Fitting a nanobody to a Nocardia DUF3558 protein

How does a binder cover exposed hydrophobic side chains without stranding the charges beside them? This site on a DUF3558 domain-containing protein from Nocardia posed that problem, with phenylalanines, leucines and isoleucines lying among arginines and glutamates. Every structure and binding outcome here was computed, not measured.

Target sequence: MPLLMMPVSCGNPFRDSLATDLDTKPSQYQQGKVCRQFADFLNTDLSAGGADYRGTEAQTFFDKPIEWTTTCLPSTTDGIAGTLQVINPRSKGTVEPTDKNFQATQGFDEKVWLADGNKFRTQVGSWVVEMRISTENIKTPSGTLSMTNEQTRQAVDFVIGVAREVQG

Starting nanobody: QVQLVESGGGLVQAGGSLRLSCAASGSSFSLHPVGWYRQAPGKQREVVATSPNEYDTNYADSVKGRFTISRDNDKNTVDLQMNNLKPEDTADYYCRALVITDGMRRGDYWGQGTQVTVSS

Folding the sequences together gives this model.
Amino acid sequence: MPLLMMPVSCGNPFRDSLATDLDTKPSQYQQGKVCRQFADFLNTDLSAGGADYRGTEAQTFFDKPIEWTTTCLPSTTDGIAGTLQVINPRSKGTVEPTDKNFQATQGFDEKVWLADGNKFRTQVGSWVVEMRISTENIKTPSGTLSMTNEQTRQAVDFVIGVAREVQG
Amino acid sequence: QVQLVESGGGLVQAGGSLRLSCAASGSSFSLHPVGWYRQAPGKQREVVATSPNEYDTNYADSVKGRFTISRDNDKNTVDLQMNNLKPEDTADYYCRALVITDGMRRGDYWGQGTQVTVSS
Repeated sequence: MPLLMMPVSCGNPFRDSLATDLDTKPSQYQQGKVCRQFADFLNTDLSAGGADYRGTEAQTFFDKPIEWTTTCLPSTTDGIAGTLQVINPRSKGTVEPTDKNFQATQGFDEKVWLADGNKFRTQVGSWVVEMRISTENIKTPSGTLSMTNEQTRQAVDFVIGVAREVQG
Repeated sequence: QVQLVESGGGLVQAGGSLRLSCAASGSSFSLHPVGWYRQAPGKQREVVATSPNEYDTNYADSVKGRFTISRDNDKNTVDLQMNNLKPEDTADYYCRALVITDGMRRGDYWGQGTQVTVSS
């Protein structure tokens, strides 16, 4: 884009239709609260070794509300430790995962899908939370992380907890 | 360094179709909001279609039912399929993405544009 053709509006480029077309309520839950919970989960329950948000811009972003979506990408010195995406899609009813490897999994109070031993997805109300653990970047004494059954349960509980909290 | 490059524009008769493609380098589209915008001569830039996440799409009223935004994660592209084109669709078309990297750094990136001309 040439400087002579600079946009007239500098607002959020993806609110133009989204806010007026949704039946769902935006979340006022802070992005930083969710993202810090995610880094804490990685560090305490998975022993990721200092997952955190590098750089000063993170604090400005973290003070803002989620509204309809947020994405958290904490890292260690070994690279990105995981991704957490929180989305309130414009869909009624169950929102099916786009990744075909996700399998609906019973035994939880909420809808849960699991994939690949390191991907965790839930839907609570209209809120979808999808998490990938970068197990290849989390070092253990025996190599890279292979998640235990307890860690898997903790990961599911974590994504369910996030979905419930952002719903309000 | 993130760059967005559009392609697929050209001259087409009214009623015809074009497919625009936006390729990213330096980052992936898969986790990021993306959109297509256009600017006709003498007019302000306007939103055409957006994909704020992998589930949702939004369209300007003037293009609903005729245009489709889609992602191709394997090619790292975002496409705009334009059907039943009208002379009023004549514009420069721009790809835009909000890219988030580790450390929660956000960048607002625009391509350089591709020209679409729809003749009567």

Residues are numbered sequentially along each chain, not by an antibody scheme. Each step mutated the incumbent, the best design up to that point.

Step one changed aspartate 56 to proline, aspartate 102 to leucine and arginine 106 to leucine. The predicted effect on binding was strongly negative, and no reliable pose emerged. In CDR2, Asp56 had rested against the target's Pro89 and Arg90 and hydrogen-bonded to the Arg90 backbone, which proline's side chain cannot do. In CDR3, Asp102 had only grazed the target, while Arg106 had leaned on its Phe61. Blame could not be divided.

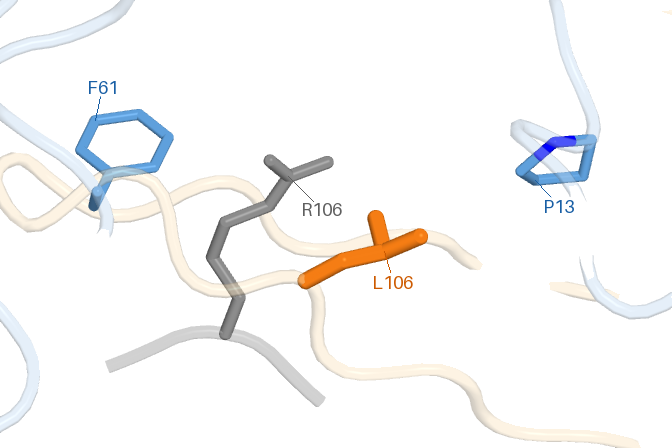
Arginine 106 to leucine, overlaid on the earlier pose near Pro13 and Phe61, with the old side chain gray, the new one orange and target residues blue. In every panel, a dashed line is a polar contact in that particular model; the text counts only contacts that most of the models share.

Step two changed asparagine 53 to phenylalanine, tyrosine 55 to aspartate and glycine 103 to lysine. Recognition was predicted to deteriorate sharply, with no dependable placement. The binder's Tyr55 had nestled among the target's Ile87, Pro89, Val95 and Thr98 while hydrogen-bonding to Arg121 and Glu130. Aspartate would remove the ring and bring negative charge toward Glu130. The larger residues at 53, beside the target's Ile87, and at 103 may also have been crowded.

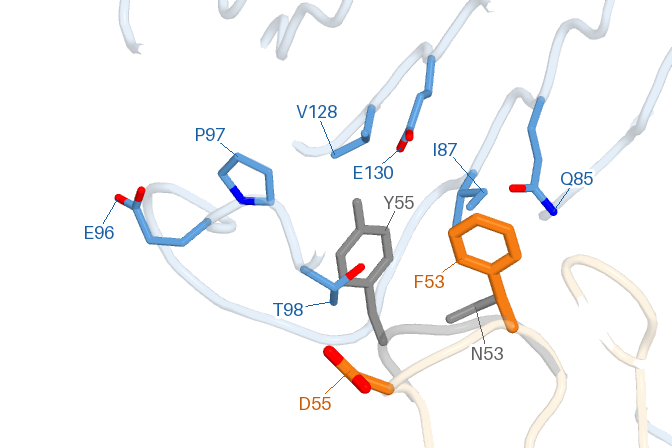
Tyrosine 55 to aspartate and asparagine 53 to phenylalanine, overlaid on the earlier pose near target Ile87, Thr98 and Glu130.

Step three changed proline 33 to threonine and threonine 101 to serine. Computed affinity came out far behind the incumbent's, and the pose was uncertain. Pro33, in CDR1, had sat against the target's Phe14, whereas Thr101 had merely brushed its Leu73. Proline restrains the backbone, so replacing it may have altered the loop as well as the contact.

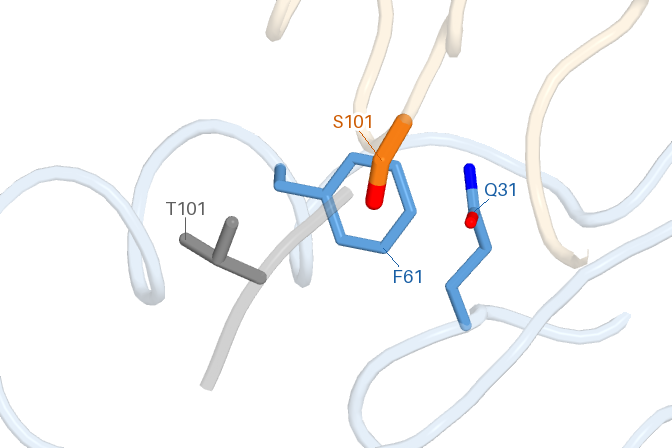
Threonine 101 to serine, overlaid on the earlier pose with target Gln31 and Phe61.

Step four changed tyrosine 55 to threonine and arginine 105 to methionine. The modelled effect was heavily negative, again without a trustworthy pose. The binder's Arg105 had made only glancing contact with the target's Glu57, so position 55 seemed the likelier cause. Threonine has a hydroxyl but is probably too short to reach tyrosine's partners.

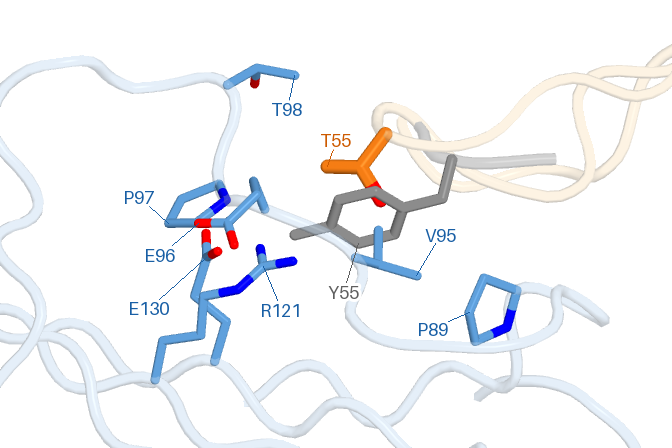
Tyrosine 55 to threonine, with target Pro89, Val95, Arg121 and Glu130.

Step five changed tyrosine 55 to alanine, leucine 98 to tyrosine and aspartate 102 to asparagine. Predicted recognition fell steeply, and the binder found no convincing position. Alanine would leave the tyrosine's niche largely empty, while a ring at 98 might crowd the target's Pro13 and Phe14, which leucine had touched. Every replacement of Tyr55 had now fared badly, though never alone.

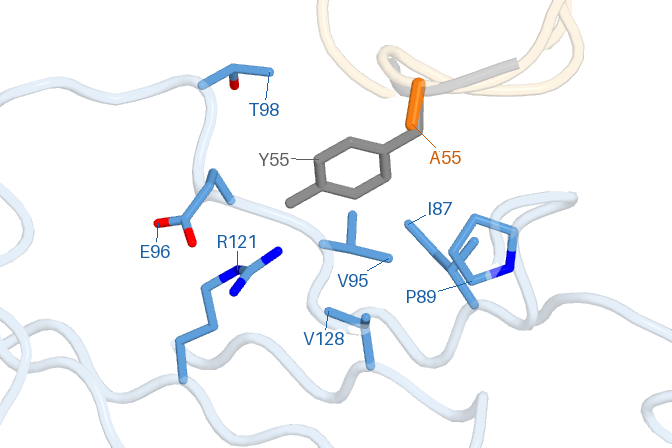
Tyrosine 55 to alanine, overlaid on the earlier pose near target Ile87, Val95 and Arg121.

Step six changed histidine 32 to glycine and threonine 101 to serine. Predicted affinity came out ahead, making this the incumbent. Local contacts did not explain it: position 32 had no steady partner before or after, and 101 still skimmed the target's Leu73. The pose shifted, perhaps because glycine loosened CDR1. The binder's Ser30 met Leu73 and its Asp102 met Ile80, although its Asp74 approached the like-charged Asp99. The binder lost contacts from Pro33 to Phe14, Arg96 to Pro13 and Met104 to Phe61. Serine's presence here pointed suspicion for step three toward Thr33.

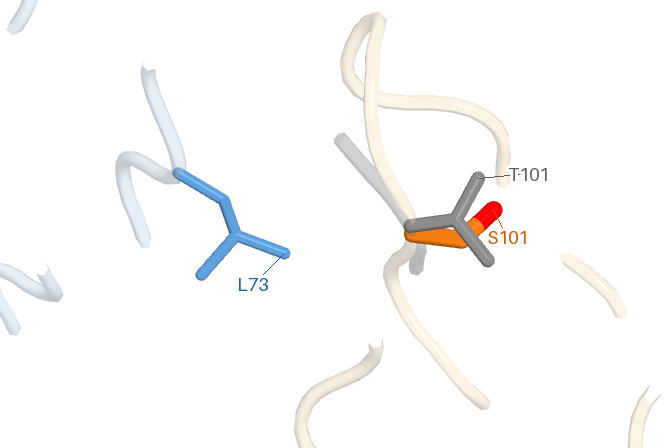
Threonine 101 to serine, beside target Leu73.

Step seven changed proline 33 to tryptophan and aspartate 102 to tryptophan. The computed effect on binding was strongly negative. Position 33 traded the target's Leu18 for Met6 and Asn12. Position 102 kept a hydrogen bond to the target's Ser75 but left Ile80 for Arg54. The bulky rings may have forced the accompanying shift in pose, and a new salt bridge from the binder's Arg105 to Glu57 did not compensate.

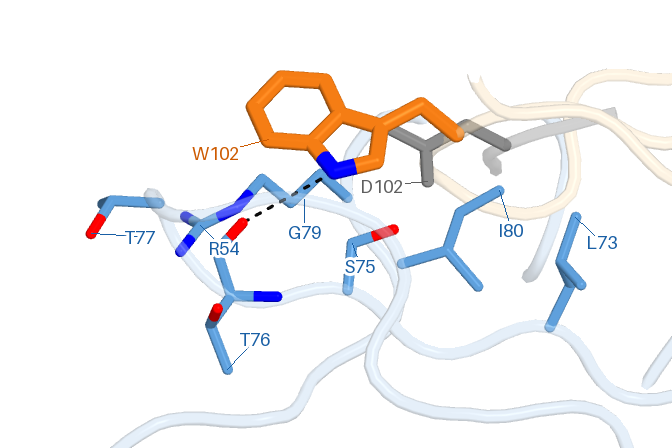
Aspartate 102 to tryptophan, with target Arg54, Ser75 and Ile80.

Step eight changed glycine 35 to serine, asparagine 53 to valine and serine 101 to isoleucine. Recognition was expected to deteriorate badly, and no credible pose formed. Asn53 had lain against the target's Ile87, while Gly35 and Ser101 had only skirted its Leu18 and Leu73. Valine might seem a natural partner for isoleucine, and these contacts left the result unexplained.

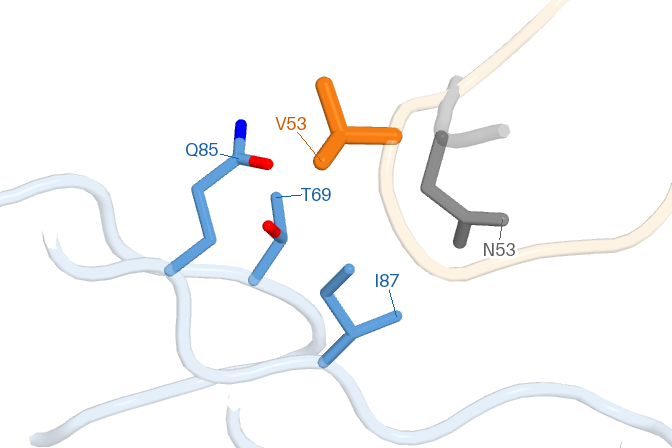
Asparagine 53 to valine, overlaid on the earlier pose near target Thr69, Gln85 and Ile87.

Step nine changed phenylalanine 29 to tyrosine and proline 52 to leucine. Modelled affinity fell far behind, with the placement unresolved. The original residues had only faint contacts, with the target's Leu73 and Thr69 respectively. They may have mattered more for shaping their loops, with Pro52 setting up the stretch that carries Tyr55.

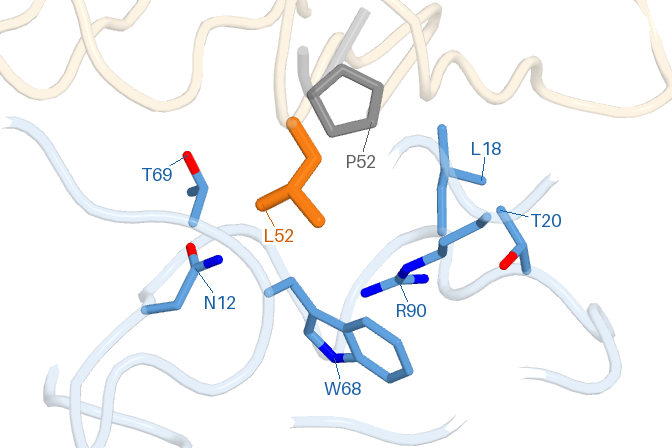
Proline 52 to leucine, with target Leu18, Thr69 and Arg90.

Step ten changed glutamate 54 to proline, isoleucine 100 to leucine and aspartate 102 to isoleucine. The predicted effect was positive, and all three mutations passed into the new incumbent. Pro54 gave up glutamate's hydrogen bond to the target's Thr98, but it met Ile87 and removed a negative charge near Glu130. Leu100 kept the contact with the target's Thr71 and added Leu73. Ile102 lost a hydrogen bond to Ser75 and instead lay along Ser75, Gly79 and Ile80.

As the pose shifted, the binder's Pro33 and Arg96 met Phe14, and its Tyr55 reached Pro97. Less repulsion and better hydrophobic cover plausibly outweighed the lost hydrogen bonds, though no mutation could take sole credit.

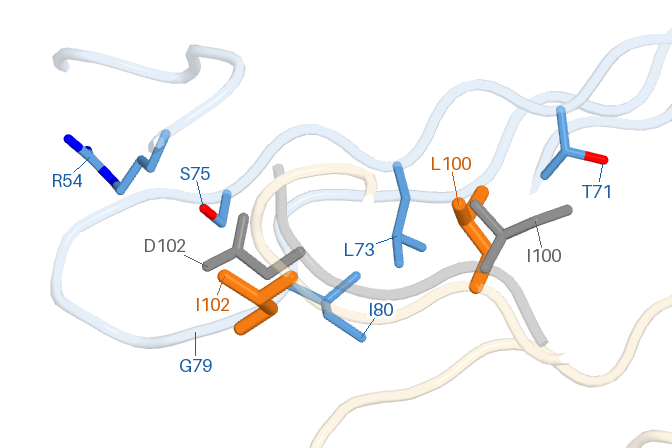
Aspartate 102 to isoleucine and isoleucine 100 to leucine, with target Thr71, Leu73, Ser75, Gly79 and Ile80.

Step eleven changed proline 33 to leucine, leucine 100 to asparagine and methionine 104 to tryptophan. Computed recognition deteriorated severely, leaving no reliable pose. Flexible Met104 had fitted against the target's Tyr53, Ala58 and Leu73, where a rigid indole might not. Asn100 would set a polar amide beside Leu73, and the proline against Phe14 was gone too.

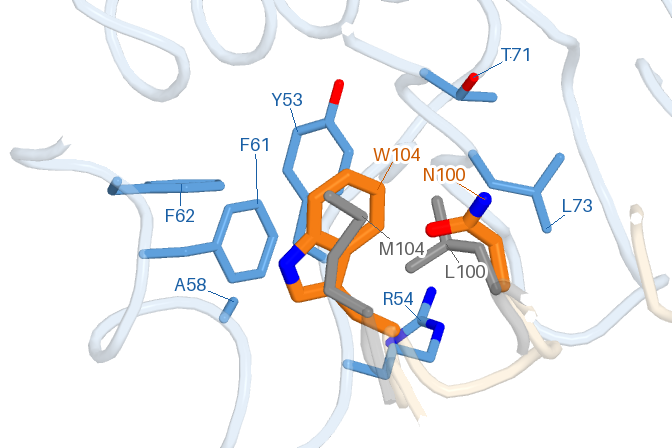
Methionine 104 to tryptophan and leucine 100 to asparagine, with target Tyr53, Ala58, Thr71 and Leu73.

Step twelve changed phenylalanine 29 to arginine, arginine 96 to glycine and glycine 103 to leucine. Predicted affinity came out far behind, in a different pose. Position 29 lost its light touch on the target's Ile80, and position 96 lost Phe14. Glycine 103 had lain just off the target's Arg54, Glu57 and Ala58. Leucine pressed against Glu57, a poor chemical match that may have helped displace the binder.

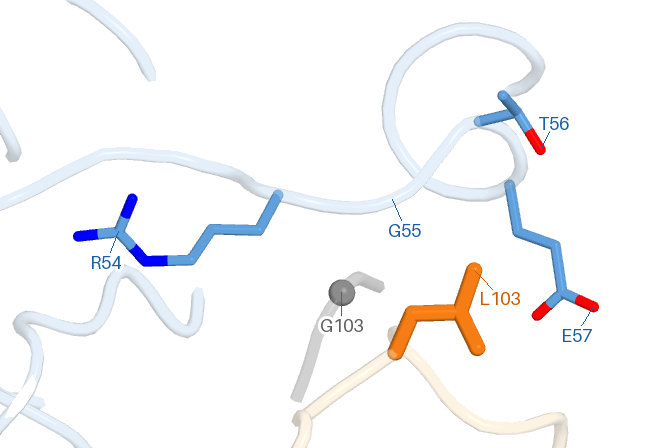
Glycine 103 to leucine, with target Arg54 and Glu57.

Step thirteen changed proline 33 to threonine and arginine 106 to leucine. The modelled effect was sharply negative, without a settled pose. These positions had contacted the target's Phe14 and Phe61 respectively. The result echoed step three and deepened the suspicion of Thr33.

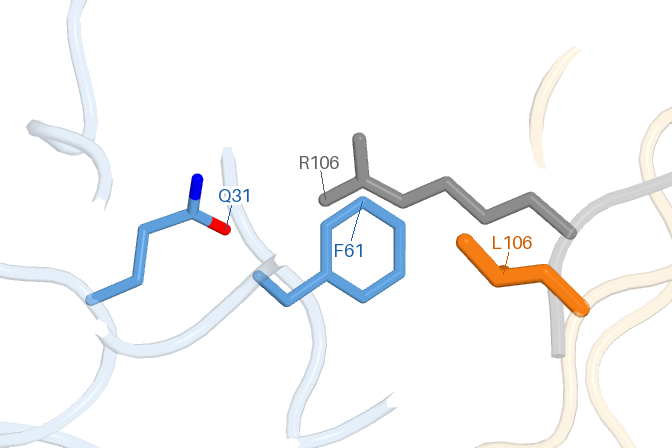
Arginine 106 to leucine, with target Gln31 and Phe61.

Step fourteen changed proline 33 to serine, leucine 100 to isoleucine and arginine 106 to leucine. Recognition was predicted to continue about unaltered, and the incumbent stayed. Ser33 kept the contact with the target's Phe14. Leu106 let go of Phe61, but Ile100 picked it up in place of Leu73. The binder's Gly103 gained a backbone hydrogen bond to Arg54, while its Ser30 lost Leu73 and its Ile102 lost Gly79. Proline was thus replaceable in this setting, suggesting that threonine, leucine and tryptophan had the wrong size or branching.

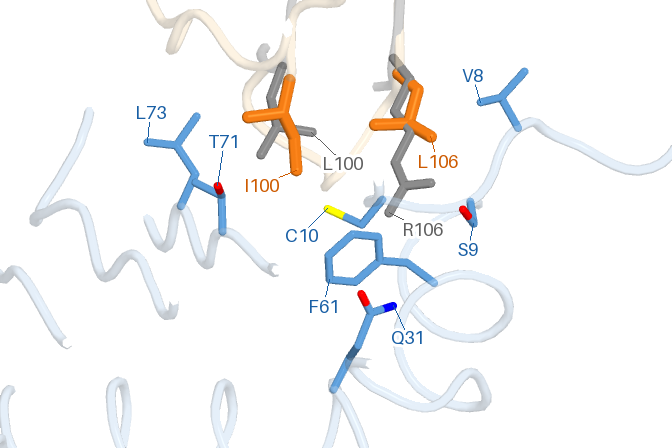
Leucine 100 to isoleucine and arginine 106 to leucine, with target Phe61, Thr71 and Leu73.

Step fifteen changed leucine 100 to isoleucine and glycine 103 to serine. Computed affinity came out behind the incumbent's. Ile100 held the target's Thr71 but lost Leu73, this time without gaining Phe61. Ser103 kept glycine's faint contacts and added none. Either the thinner hydrophobic cover or a stiffer loop could account for the decline.

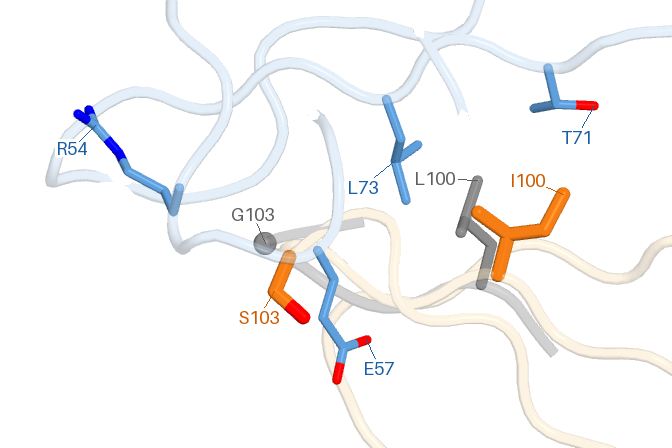
Leucine 100 to isoleucine and glycine 103 to serine, with target Arg54, Glu57, Thr71 and Leu73.

The best design overall came from step ten and carried Gly32, Pro54, Leu100, Ser101 and Ile102. It was predicted to bind far better than the start, with a confidently modelled interface.

Final nanobody: QVQLVESGGGLVQAGGSLRLSCAASGSSFSLGPVGWYRQAPGKQREVVATSPNPYDTNYADSVKGRFTISRDNDKNTVDLQMNNLKPEDTADYYCRALVLSIGMRRGDYWGQGTQVTVSS

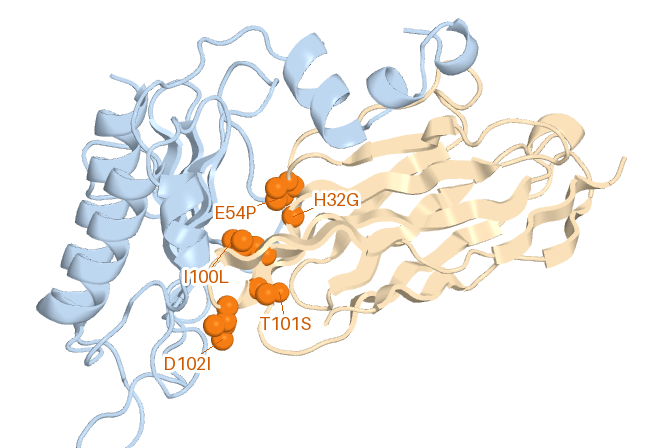
The final complex, with the target pale blue, the binder pale orange and side chains that differ from the start as orange spheres.

For this target, the predictions favored a tyrosine at binder position 55, its ring among the target's Ile87, Pro89, Val95 and Pro97 and its hydroxyl available to Arg121 and Glu130. Nearby, they favored uncharged Pro54 against Ile87, with Asp56, Thr57 and Asn58 hydrogen-bonding to the target's Arg90. In CDR3, medium-sized hydrophobic side chains suited the surface: Leu100 on Thr71 and Leu73, Ile102 on Ile80, and Met104 on Tyr53, Ala58 and Leu73. The target's Phe14 was best covered by the binder's Arg96, Leu98 and a compact residue at 33.

The predictions disfavored variants that shortened Tyr55, put tryptophan at 33, 102 or 104, placed a branched side chain at 33, or added any side chain to Gly103. Because the mutations always came in groups, each of these preferences remains an inference.